Designing a nanobody against a bacterial SnoaL-like protein

The target is a bacterial SnoaL-like domain-containing protein: MSSEQFAYKPGTEAFFNIVMEGLKGEVDTDNYWEAVDENAVFEFMYNIPGFANKIEGRQAYMDWFAGYSAVLDSADGLRVYKDADKHAVILEYAVHGVVPSTGKKYDNNFCSIAILKNRKIVHWYDYMDTMAVMLSNTPEDKK

The starting nanobody, numbered sequentially along its chain: DVQLVESGGGLVQPGGSLRLSCAASESTSGDYRSAWYRQGPGEQRELVAVILLFGVIKYADSVKGRFTISRDNAKNMVYLLMSNLRPEDTAVYYCNRNGKEPWGQGTQVTVSS

Co-folded model of the target and the binder:
């Protein structure tokens, strides 16, 4: 598995912990990837040039996440809203880090919607500040 | 439906250098994982080098400091610069996009003692 060959950056556990805290009572595991259905679909609800906006399958998302995990230093600000009838959990949280290629700080606020079936995540929707991504990934011009 | 064509392999003496190229038939600008693998006779493919999102690059321990992966999205190309080659680097080298099939035919690298 790619994660065993290339260790996650410190701070990835903070992200996993905040999501798993938000899903407490809704899944049967404390391990993030075990909570994700094999065929889960991840959607990034905005288009950013040069980035995928939909990832189909847990393994594909793990491959995508491997790069993203290198950015993450911490996560905080968790607020949770649950809709028991629709089996949906809405998570608001912030992430903080540094983009390796530019050295720039990355701070973003997320609203993520997890759709659950059989106590596993089957669909995930991310809403976030796309300008934060664009600015942090743009190399610094000398002033 | 994406085609990948590896090239640049060959026979080289220990300590030599080669530059492998991977040409993609479609745009690579949205890729989140560009990788080189290698496979020796009767062995499983093993990851050699990978470029991930946000400029993250990782290498297998066996090639760190000797190999350099790079990508040119304007040309839809991924490269592997191999330096200080050793007999144990002998293998068929494959590039891969996003962890998905299809695989190309690969390019043979042979380091003869």

All structures and binding outcomes here come from computed predictions, not measurements.

1. Changing serine 29 to valine in CDR1 reduces predicted binding relative to the incumbent, the best design so far. Ser29 only grazes the target's Gly50, yet with valine no reliable pose emerges. So light a contact does not explain the loss.

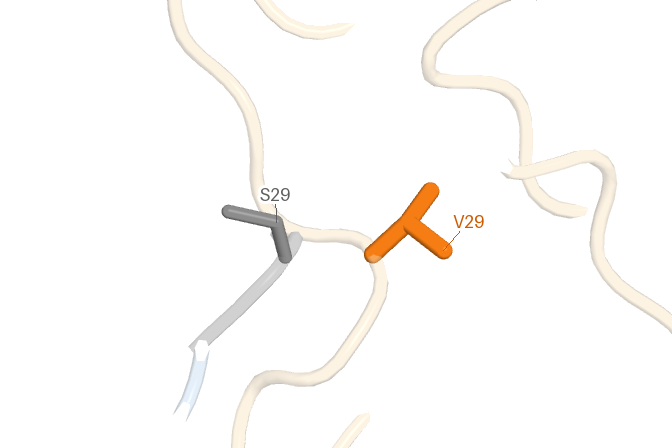
Serine 29 to valine, with the old side chain gray and the new one orange; target residues, blue in these close-ups, are too distant to appear. Here and below, any dashes link polar atoms that lie close in one sampled model; some don't hold up in repeat predictions, and the text doesn't count them.

2. With arginine 33 to tryptophan and leucine 52 to proline, predicted affinity declines. Arg33 in CDR1 rests against the target's Asp63, and Leu52 in CDR2 against its Ala66 and Gly67. The candidate has no dependable pose, perhaps from losing a positive charge beside an acid, perhaps from proline constraining the loop.

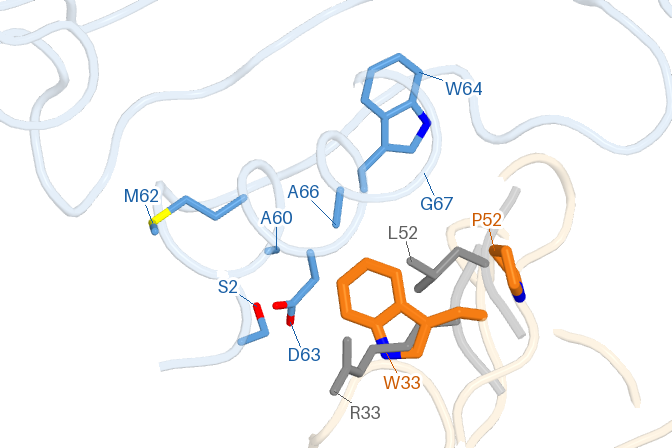
Arginine 33 to tryptophan and leucine 52 to proline, overlaid on the earlier pose near target Asp63, Ala66 and Gly67.

3. Tyrosine 32 to leucine plus phenylalanine 54 to leucine gives a worse modelled interface. Tyr32 lies against the target's Ile55, Asp63 and Trp64. Phe54 contacts its Phe51, Tyr68, Val71, Val99 and Asn137, and hydrogen-bonds through the backbone to Ser101. The pose becomes uncertain, suggesting that leucine cannot replace at least one of these rings.

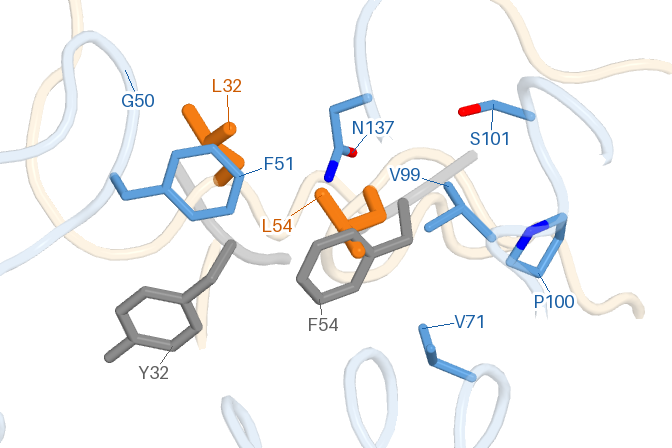
Tyrosine 32 and phenylalanine 54 to leucine, overlaid on the earlier pose near target Phe51, Val71 and Ser101.

4. Binding after glycine 30 to aspartate is predicted to weaken. This CDR1 glycine brushes the target's Gly50 and Ala52, and the candidate cannot be placed with confidence. The loop may need glycine's small size or backbone freedom.

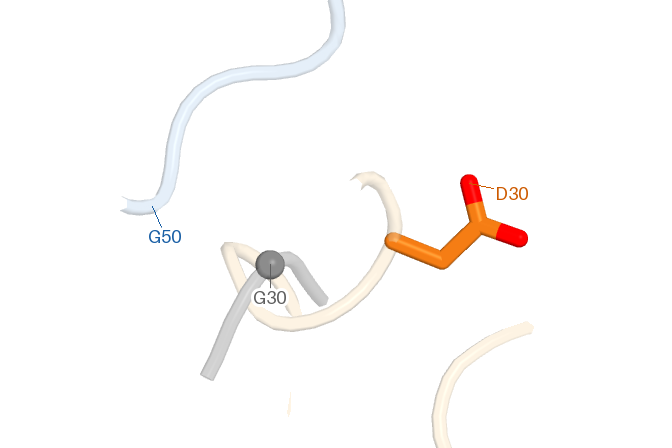
Glycine 30 to aspartate beside target Gly50.

5. Arginine 33 to lysine with phenylalanine 54 to serine lowers expected affinity. No trustworthy pose results. Lysine keeps the charge that faced the target's Asp63, while serine removes a ring with many hydrophobic neighbors. Serine is the likelier cause, though neither is tested alone.

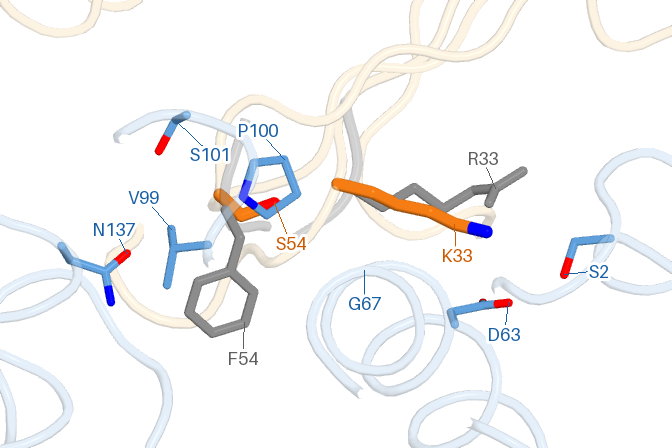
Arginine 33 to lysine and phenylalanine 54 to serine, overlaid on the earlier pose near target Asp63, Val99 and Ser101.

6. For tyrosine 32 to tryptophan and leucine 53 to phenylalanine, the computed interface falls behind the incumbent's. Both original residues touch the target's Trp64, and Leu53 also meets its Phe51 and Gly67. Enlarging both may crowd this patch, and the candidate finds no convincing placement.

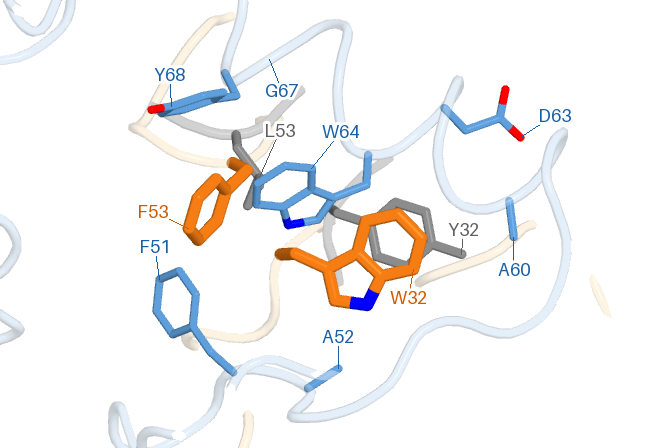
Tyrosine 32 to tryptophan and leucine 53 to phenylalanine near target Phe51, Asp63 and Trp64.

7. Glycine 30 to valine reduces predicted binding. The light touch on the target's Gly50 and Ala52 gives way to an uncertain pose. Valine is uncharged, so the similar result with aspartate is probably about more than charge.

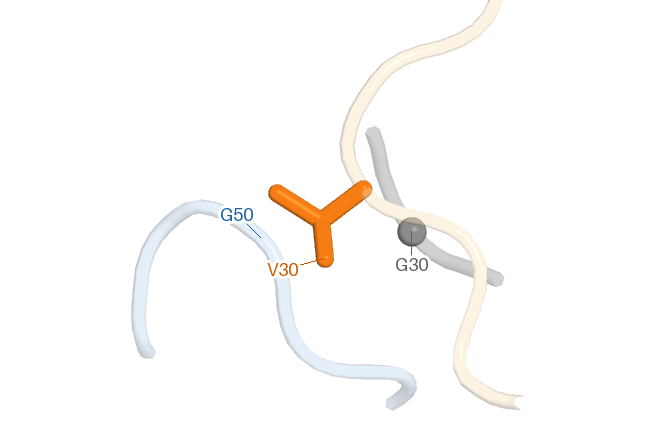
Glycine 30 to valine, overlaid on the earlier pose beside target Gly50.

8. With serine 29 to aspartate, predicted affinity improves. Where serine merely skimmed the target's Gly50, Asp29 hydrogen-bonds to its backbone. A polar partner plausibly suits this loop, and valine's side chain could not provide one. This candidate becomes the incumbent.

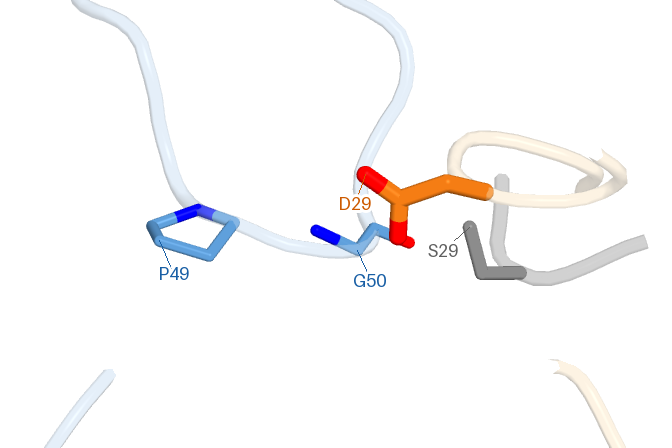
Serine 29 to aspartate beside target Pro49 and Gly50.

9. Glycine 30 to serine plus leucine 52 to tryptophan yields a worse modelled interface. The pose shifts, and Gly30's backbone hydrogen bond with the target's Gly50 gives way to faint contacts farther along that chain. Trp52 still covers the target's Ala66 and Gly67 and bonds to its Asp63 backbone, while Asp29 gains a backbone bond with target Asn53. However, the binder's Arg33 leaves Asp63 and its Leu53 leaves Trp64. The new bonds apparently do not repay these losses.

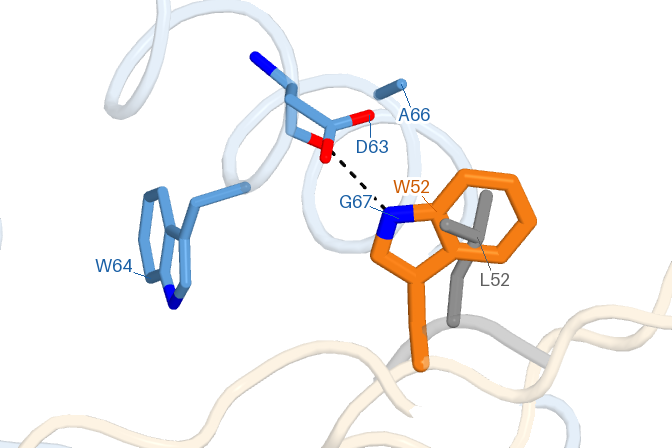
Leucine 52 to tryptophan near target Asp63, Trp64, Ala66 and Gly67.

10. Binding after glycine 99 to asparagine, in CDR3, is predicted to strengthen. Glycine had no consistent contact, whereas Asn99 sits against the target's Asp63 and hydrogen-bonds to it, an amide being a natural donor for a carboxylate. The binder's Arg33 loses its contact with Asp63, and its Val56 gains one with target Pro100. The substitution is carried forward.

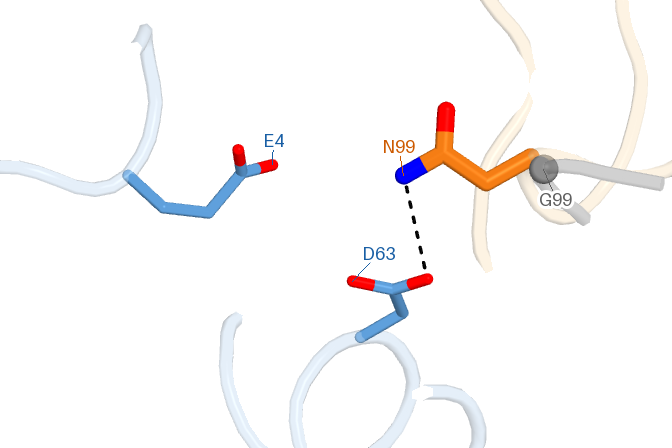
Glycine 99 to asparagine near target Glu4 and Asp63.

11. Tyrosine 32 to proline with phenylalanine 54 to glycine brings a steep decline in expected affinity. The rings that met the target's Trp64 and its Phe51–Tyr68 patch both disappear, and no credible pose remains. Lost packing and altered loop shapes could each contribute.

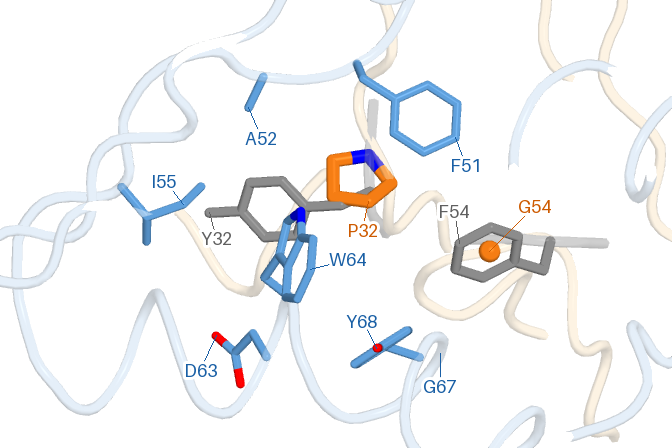
Tyrosine 32 to proline and phenylalanine 54 to glycine, overlaid on the earlier pose near target Phe51, Trp64 and Tyr68.

12. For aspartate 29 to asparagine and glycine 55 to tyrosine, the computed interface is worse. In the current incumbent, Asp29 only brushes the target's Ala52, while Asn29 restores the bond to the Gly50 backbone. Tyr55 in CDR2 grazes target Ser101, just as glycine did. These contacts do not account for the decline.

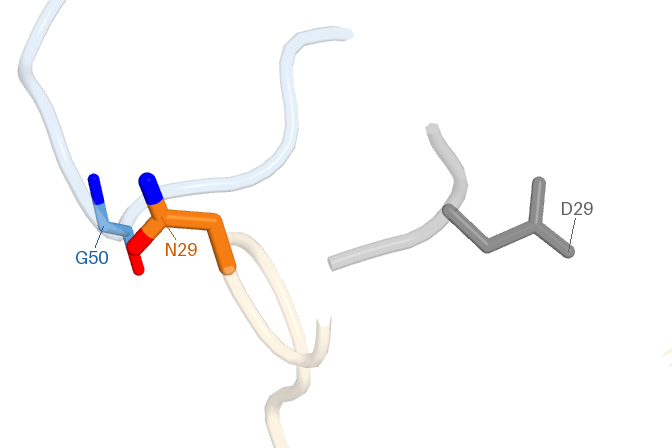
Aspartate 29 to asparagine beside target Gly50, with the earlier binder overlaid on the new pose.

13. Asparagine 98 to glutamate sharply reduces predicted binding. Asn98 in CDR3 lies at the edge of contact with the target's Asp63, so glutamate may bring two negative charges together. Without a reliable pose, that repulsion remains an inference.

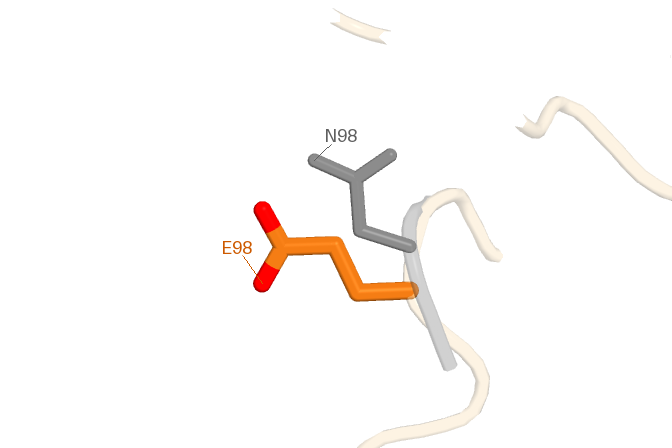
Asparagine 98 to glutamate, overlaid on the earlier pose, with no target residue near enough to draw.

14. With leucine 53 to alanine and phenylalanine 54 to tyrosine, predicted affinity improves greatly. Ala53 keeps the target's Trp64 but releases its Phe51 and Gly67. Tyr54 gives up target Val99 while retaining Phe51, Tyr68, Val71, Asn137 and the backbone bond to Ser101. The binder's Asp29 again bonds to Gly50. A smaller neighbor may let the ring settle better, but the credit belongs to the pair, and both enter the incumbent.

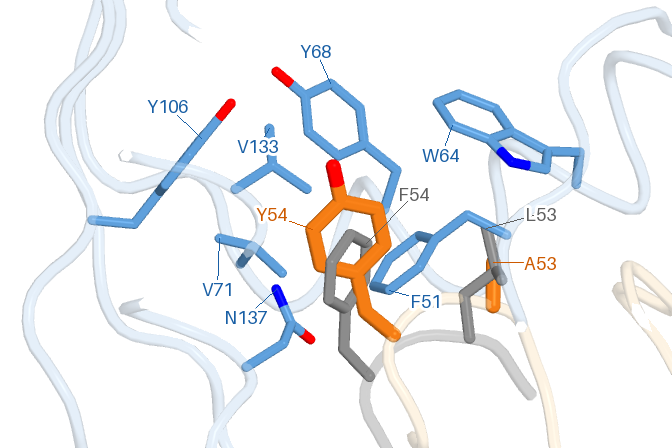
Leucine 53 to alanine and phenylalanine 54 to tyrosine among target Phe51, Trp64, Tyr68, Val71 and Asn137.

15. Alanine 53 to methionine gives a worse modelled interface. Methionine reaches the target's Phe51 as well as Trp64, and Tyr54 gains contact with target Gly67 and a backbone bond with Ser101. Meanwhile, the binder's Asp29 loses its bond to Gly50, and its Val56 loses target Ala70 and Pro100. Bulk here seems to cost contacts on either side.

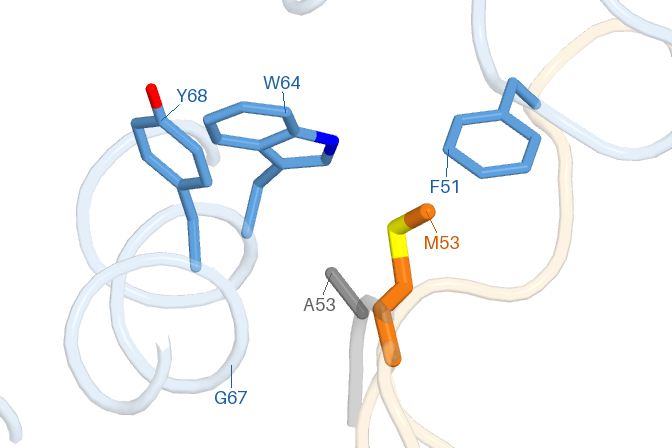
Alanine 53 to methionine near target Phe51, Trp64, Gly67 and Tyr68.

16. Binding after glycine 30 to leucine is predicted to weaken. Leucine presses against the target's Phe51 and Ala52, which glycine only skimmed. However, the binder's Tyr54 loses Phe51 and its Asp29 loses the bond to Gly50. The added packing appears to displace more useful interactions.

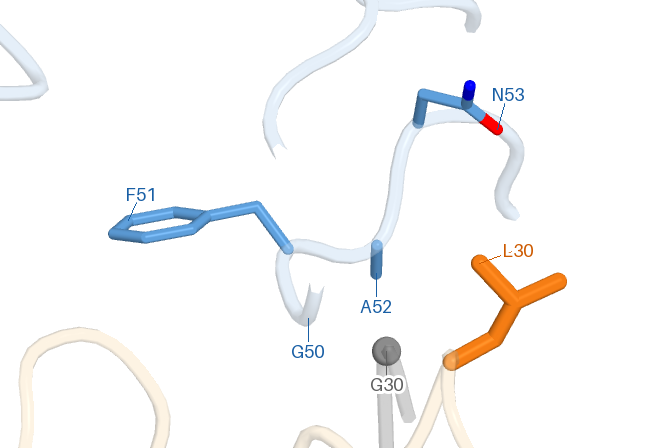
Glycine 30 to leucine beside target Gly50, Phe51 and Ala52.

17. Glycine 30 to lysine with tyrosine 54 to asparagine causes a large fall in expected affinity. The candidate has no dependable pose. Lysine adds a long chain beside the target's Gly50–Ala52 stretch, and asparagine removes the ring from Phe51, Tyr68 and Val71. Either could be responsible.

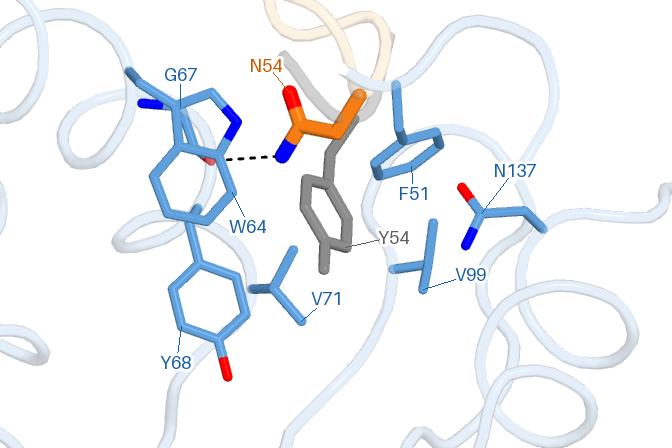
Tyrosine 54 to asparagine near target Phe51, Tyr68, Val71 and Asn137.

The best design overall is candidate 14, which carries Asp29, Ala53, Tyr54 and Asn99. Its modelled interface is confident, and it is predicted to bind far better than the starting nanobody.

Its sequence is: DVQLVESGGGLVQPGGSLRLSCAASESTDGDYRSAWYRQGPGEQRELVAVILAYGVIKYADSVKGRFTISRDNAKNMVYLLMSNLRPEDTAVYYCNRNNKEPWGQGTQVTVSS

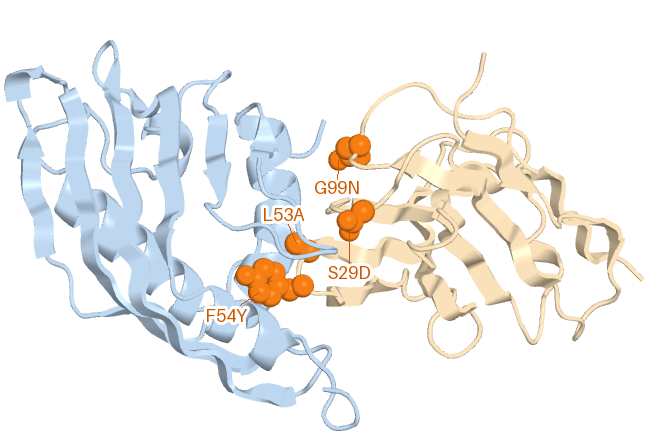
The final complex, with the target pale blue, the binder pale orange and side chains that differ from the start as orange spheres.

Against this target, the predictions favor an aromatic ring at binder position 54, facing the target's Phe51, Tyr68, Val71 and Asn137, with a small alanine beside it at 53 on Trp64. The binder's Tyr32 covers target Ile55, Asp63 and Trp64, while its Leu52 and Val56 supply modest hydrophobic contacts around Ala66, Gly67, Ala70 and Pro100. Every candidate that replaces Tyr32, Leu52 or the ring at 54 with a non-aromatic residue fares worse, as do those with tryptophan at 32 or 52, though always with a second substitution present.

Two polar contacts are also favored: aspartate at binder position 29 for the backbone of target Gly50, and asparagine at 99 for target Asp63. The predictions argue against replacing the binder's Gly30, putting valine at 29, adding bulk at 53, or placing an acid at 98 near the target's Asp63.